# Fitting a minibinder to the strand edge and helical face of a RelE/ParE toxin

How do you cover a hydrophobic patch that has an exposed strand edge on one side and charged residues around its rim? A binder displaces water from all three, so it has to find partners for backbone amides and charged groups while fitting the nonpolar surface between them. That is the problem posed by this site on a type II toxin-antitoxin system RelE/ParE family toxin from a Thermoproteota archaeon.

Target sequence: MNERPKFKLFATESFLKDLERVPKEVKRRIKQRIQEIREDPFREERVREYKNVFKTRIGDYRLAYRVEEDSIILIIVEKRGKIYEELKRRLKGH

Starting minibinder, 63 residues: EEEEEEEEVGGFRFVYSKRTKIFYVDVENGDTGAFRRRLRESRRDPERYRILRHVARLLALLQ

All structures and binding outcomes here are computed predictions rather than measurements. The binder meets the target with its third strand and second helix. Every mutation is in the binder, and each trial is made from and compared with the baseline, the best design up to that point.

## Trial 1: Y24I and H54R

Binder Tyr24, on the third strand, rests on target Lys8 and Phe10, while His54, on the second helix, lies against target Glu13 and Leu16. The flag on this pair is little or no change in predicted affinity, so the baseline stays.

Ile24 only grazes the target. Arg54 forms a salt bridge with target Glu13 but sits near the like charge of Lys17, and binder Lys21 loses its backbone hydrogen bond. Gains and losses may cancel.

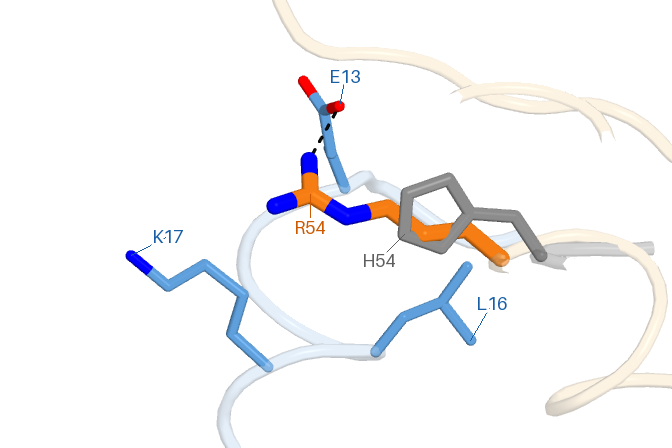
H54R beside target Glu13, Leu16 and Lys17, with the old side chain gray, the new one orange and target residues blue. In every panel, a dashed line is a polar contact in that particular model; only those that persist from model to model count as bonds in the text.

## Trial 2: K21N and L61Q

Binder Lys21 pairs backbone to backbone with target Glu13, and Leu61, near the helix end, nestles against target Phe15, Lys31 and Ile34. Taken together, these mutations are predicted to hurt binding.

No reliable pose emerges. Putting a polar amide on a hydrophobic patch is a plausible cost, though K21N may contribute.

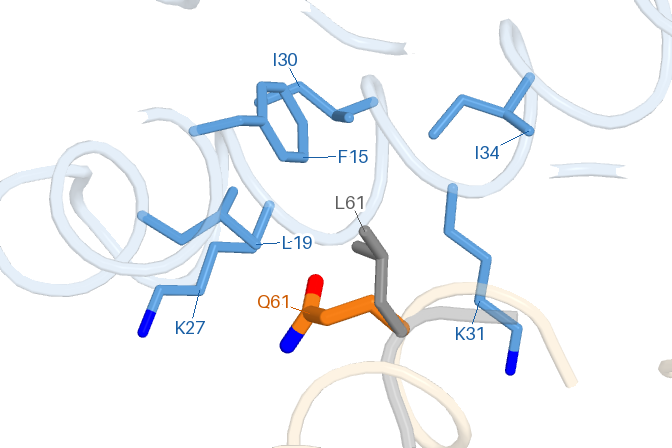
L61Q laid onto the baseline pose, near target Phe15, Leu19, Lys31 and Ile34.

## Trial 3: H54N

Binder His54 touches target Glu13 and Leu16 without hydrogen bonding to either. After H54N, the binder is predicted to hold on far more tightly than the baseline does, and the mutation is carried forward.

Asn54 keeps the contact with target Leu16 and hydrogen bonds to Glu13, while binder Arg57 now also reaches target Leu16. A small, neutral amide probably satisfies the carboxylate without bringing positive charge near target Lys17.

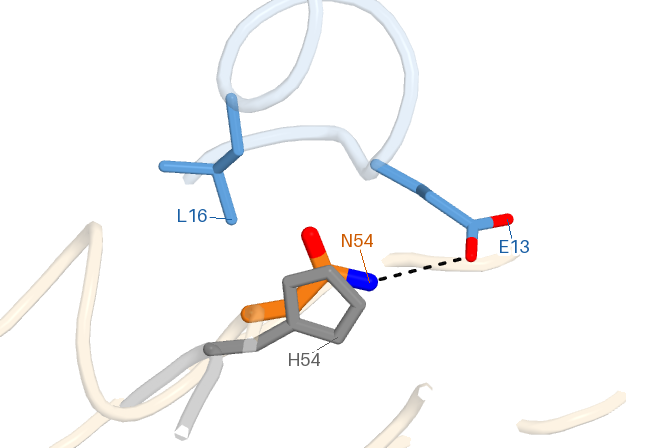
H54N with target Glu13 and Leu16.

## Trial 4: R57H and Q63D

Binder Arg57 lies along target Leu16 and Glu20, forming a salt bridge with the latter, and the binder's terminal Gln63 just brushes target Lys31. Following these mutations, modelled binding is much weaker.

His57 still touches target Glu20 but makes no salt bridge, and Asp63 remains marginal. The lost charge pair is the likelier cause, although the two changes are not separated.

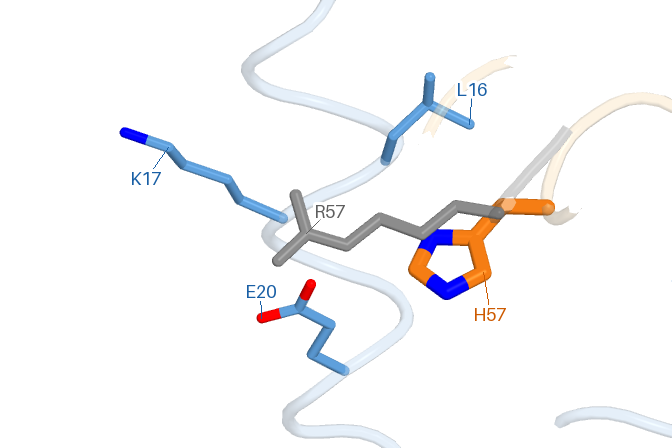
R57H with target Leu16, Lys17 and Glu20.

## Trial 5: R57Y

Here binder Arg57, the partner of target Leu16 and Glu20, changes alone. Under the R57Y variant, interaction with the target is expected to be strongly disfavoured.

Tyr57 touches both residues and even hydrogen bonds to Glu20, while binder Leu61 loses contact with target Phe15. A neutral hydrogen bond from a rigid ring seems a poor substitute for a flexible cation.

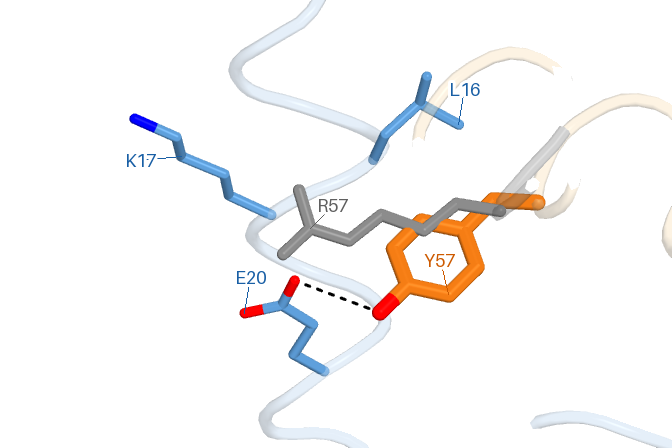
R57Y beside target Leu16, Lys17 and Glu20.

## Trial 6: F23Q and R57Q

Binder Phe23 pairs its backbone with target Ala11 and lays its ring on Glu13 and Leu16, while binder Arg57 bridges to target Glu20. The predicted effect on binding, judged against the baseline, is a large reduction.

The variant cannot be placed with confidence. Removing aromatic packing and a positive charge together probably weakens both the strand and helix sides of the interface.

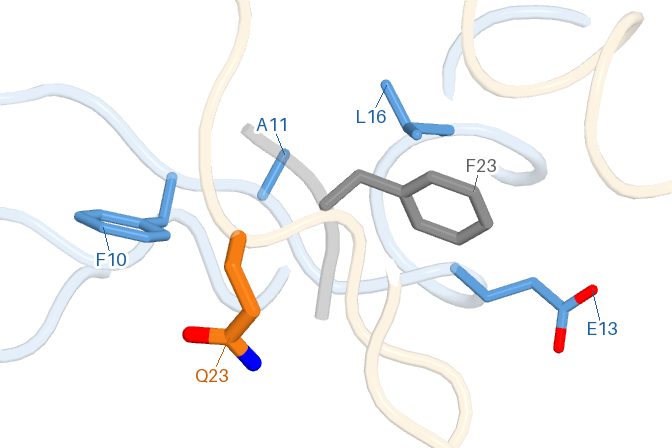
F23Q laid onto the baseline pose, with target Phe10, Ala11, Glu13 and Leu16.

## Trial 7: F23R and R57G

The same binder residues change: Phe23, which covers target Glu13 and Leu16, and Arg57, which spans target Leu16 and Glu20. This pair is flagged for a predicted loss of affinity.

The binder adopts a different pose, with Arg23 forming a salt bridge to target Glu13 and Gly57 making no lasting contact. The new charge pair apparently cannot repay what is lost, and glycine may also loosen the helix.

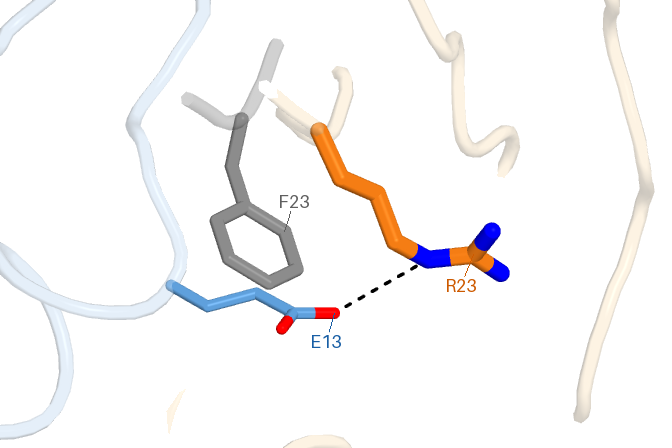
F23R with target Glu13, the old binder laid onto the new pose.

## Trial 8: L61K

In this baseline, binder Leu61 sits against target Phe15 and Ile34. As for L61K, it is predicted to hurt binding badly.

There is no dependable pose to inspect, but this single mutation ties the loss to position 61. The likely reason is the cost of burying a charge among nonpolar side chains.

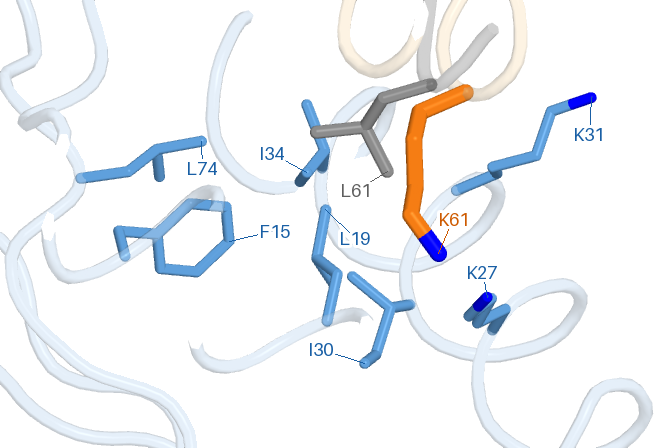
L61K laid onto the baseline pose, among target Phe15, Leu19, Lys31 and Ile34.

## Trial 9: N29G and L62A

Binder Asn29 lies in a loop with no stable target contact, and Leu62 leans on target Leu9. After these mutations, the binder is expected to grip more tightly, and both join the baseline.

Gly29 stays out of the interface and Ala62 only skims it, but other binder residues gain. Leu58 reaches target Leu9, and the backbones of Ala60 and Leu61 hydrogen bond to target Lys31 and Gln35, respectively. Less bulk may let the helix end settle closer, though the loop glycine could also help.

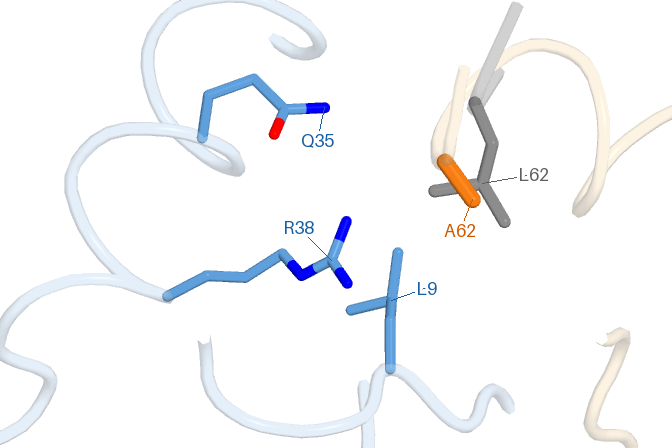
L62A with target Leu9, Gln35 and Arg38.

## Trial 10: R53K and L58Q

Binder Arg53 makes another salt bridge to target Glu20, and Leu58 covers target Leu9 and Ala11. Following this pair, the computed binding is far weaker.

Lys53 has no persistent contact. Gln58 hydrogen bonds to the backbone of target Leu9 and Ala11, while binder Phe23 loses target Leu16. The new bonds may not make up for the lost salt bridge and hydrophobic packing.

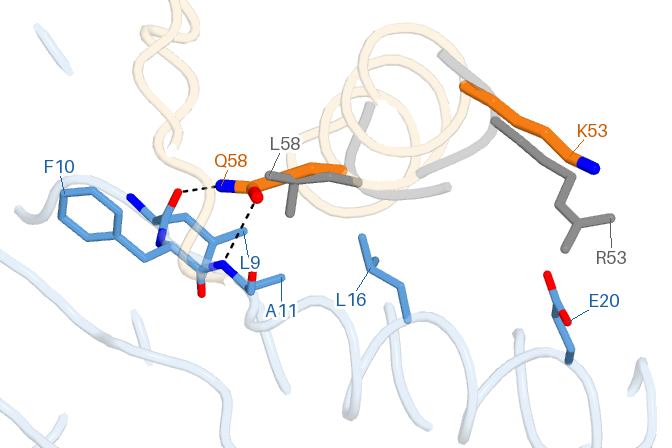
L58Q and R53K with target Leu9, Phe10, Ala11, Leu16 and Glu20.

## Trial 11: R57K

Binder Arg57 still rests on target Leu16 and pairs with Glu20. Under R57K, the predicted interaction is essentially unaffected, and the baseline keeps arginine.

Lys57 preserves both the salt bridge and the Leu16 contact, adding a hydrogen bond to that target residue's backbone. Set beside R57Y, this suggests that a positive charge on a long, flexible chain is what counts.

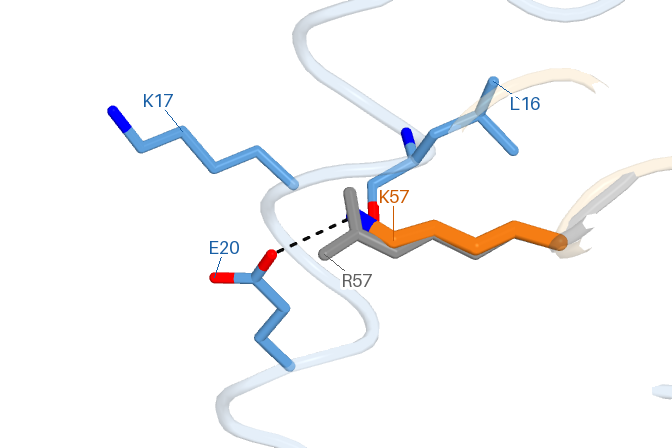
R57K with target Leu16, Lys17 and Glu20.

## Trial 12: N54V and L61I

Binder Asn54 hydrogen bonds to target Glu13, and Leu61 now fits among target Phe15, Leu19, Lys31 and Ile34. Against the baseline, the modelled effect is a steep drop in binding.

No trustworthy pose results. Valine's side chain cannot hydrogen bond, and both replacements are beta-branched, a shape that helices tend to disfavour. Either could be responsible.

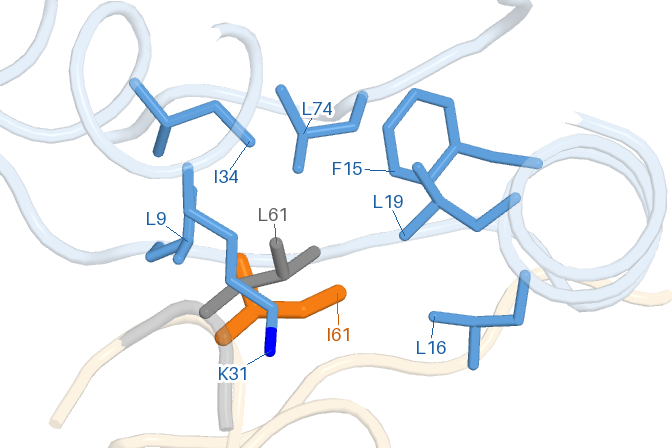
L61I among target Phe15, Leu19, Lys31 and Ile34.

## Trial 13: Y24D and L61M

Binder Tyr24 covers target Lys8 and Phe10, while Leu61 occupies the patch around target Phe15. The flag here is a large predicted loss of affinity.

Asp24 retains only target Phe10, and Met61 packs against only target Leu19 and Ile34. Binder Ala60 also loses its hydrogen bond to target Lys31. New hydrogen bonds appear elsewhere, but thinner packing at both mutated positions probably outweighs them.

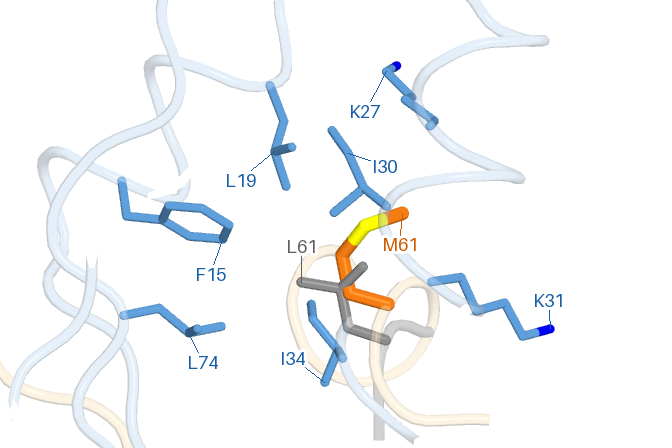
L61M with target Phe15, Leu19, Lys31 and Ile34.

## Trial 14: R50H and L61N

Binder Arg50 forms a salt bridge with target Glu13, and Leu61 contacts the nonpolar trio of target Phe15, Leu19 and Ile34. This combination is predicted to hurt binding severely.

The pose is too uncertain to read. Histidine is shorter than arginine and mostly neutral, and asparagine is polar, so the charge pair and the hydrophobic contact may both suffer.

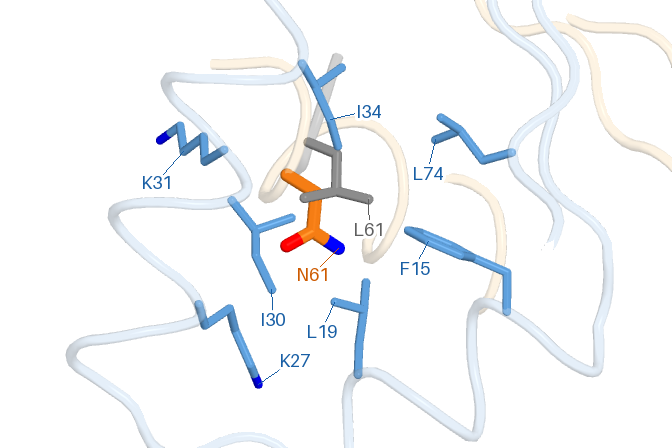
L61N near target Phe15, Leu19, Lys31 and Ile34.

## Trial 15: K21R and L58I

Binder Lys21 makes its backbone hydrogen bond with target Glu13, and Leu58 sits over target Leu9 and Ala11. After these mutations, the predicted hold is looser than the baseline's.

Both new residues keep those contacts, and Ile58 adds target Leu16. However, binder Asn54 loses its bond to target Glu13, and binder Ile22 and Tyr24 slip off target Phe10 and Lys8, respectively. Branching at position 58 may nudge the interface out of alignment.

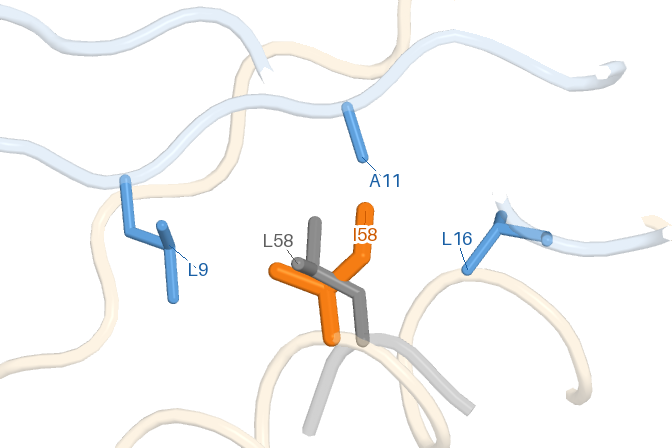
L58I with target Leu9, Ala11 and Leu16.

## Trial 16: N54H and Q63A

Binder Asn54 bonds to target Glu13 and touches Leu16, whereas Gln63 hardly reaches target Lys31. Following this pair, the binder is expected to bind more weakly.

His54 contacts target Glu13, Leu16 and Lys17 without the hydrogen bond, and Ala63 stays peripheral. Given trial 3, the return to histidine is the probable cause.

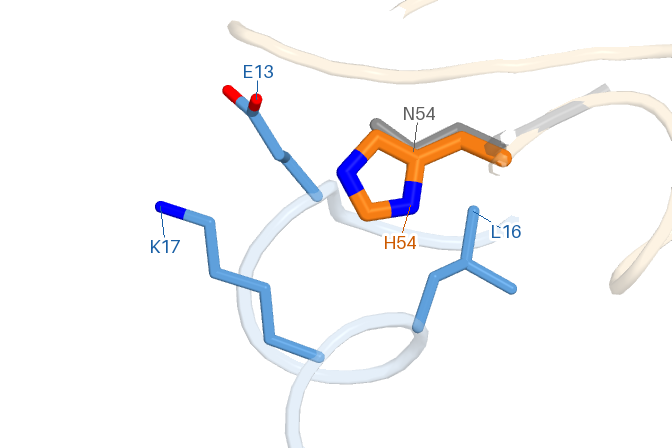
N54H with target Glu13, Leu16 and Lys17.

## Trial 17: F23E and L58V

Binder Phe23 lies on target Glu13 and Leu16, and Leu58 on target Leu9 and Ala11. Under this variant, the interaction is predicted to be heavily disfavoured.

Both replacements make only glancing contact. The backbone bonds from binder positions 21 and 23 disappear, as does the hydrogen bond from Asn54. Reduced hydrophobic bulk, plus an acid introduced near target Glu13, plausibly undoes the strand pairing.

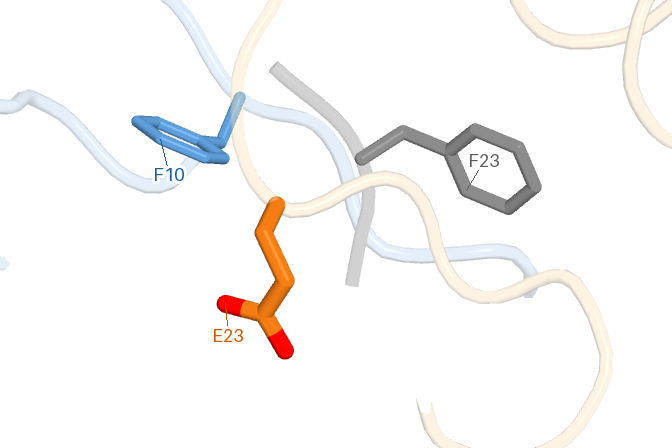
F23E with target Phe10, the old binder laid onto the new pose.

## Trial 18: E5I and K21R

Binder Glu5, on the first strand, has no regular target contact, and Lys21 meets target Glu13 through its backbone. Judged against the baseline, the predicted effect on binding is an improvement, and both mutations are kept.

Ile5 stays out of the interface, Arg21 makes the same backbone bond, and binder Leu61 loses target Leu19. These contacts do not explain the gain, and neither mutation is tested alone.

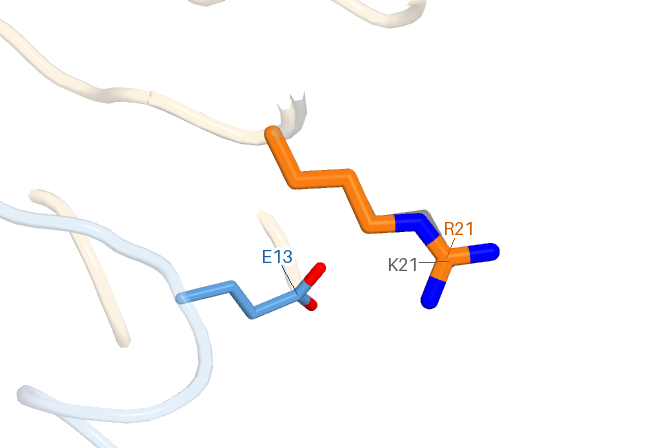
K21R with target Glu13.

## The resulting design: E5I, K21R, N29G, H54N and L62A

The best design overall comes from trial 18: EEEEIEEEVGGFRFVYSKRTRIFYVDVEGGDTGAFRRRLRESRRDPERYRILRNVARLLALAQ

Its predicted binding is far better than that of the starting design, and its interface is modelled with confidence.

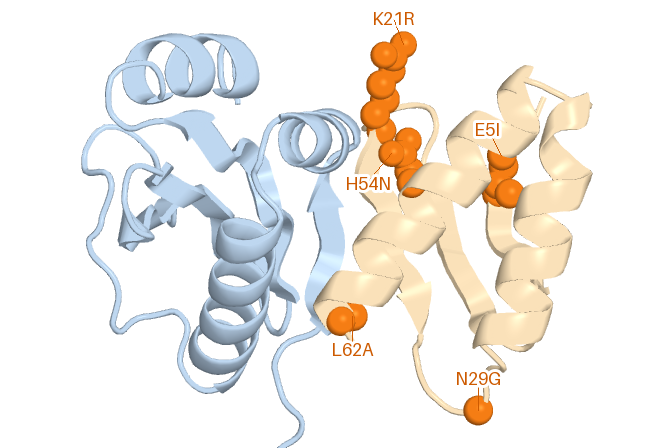
The final complex, with the target pale blue, the binder pale orange and the side chains that differ from the start as orange spheres.

## What this target wants from a binder

The predictions favour a strand that pairs with target Ala11 and Glu13 through the backbone of binder positions 23 and 21. Alongside those bonds, binder Phe23 covers target Leu16, and binder Ile22 and Tyr24 cover target Phe10. Every variant with a polar or charged residue at 23 fares worse, though always with a second mutation present.

On the binder's helix, they favour cations facing the target's acids: Arg50 for Glu13, and Arg53 plus arginine or lysine at 57 for Glu20. Between them, position 54 does best with the small hydrogen bond donor asparagine, which gives the clearest single gain.

Further along, they favour leucine at binder positions 58 and 61, the first over target Leu9 and Ala11, the second against target Phe15 and Ile34. Even similar hydrophobic replacements lose in the pairs tried, while a small residue at 62 may help the helix end make backbone hydrogen bonds. Above all, the predictions argue against polarity or charge at 61, a neutral residue at 57, and trading hydrophobic packing for extra hydrogen bonds.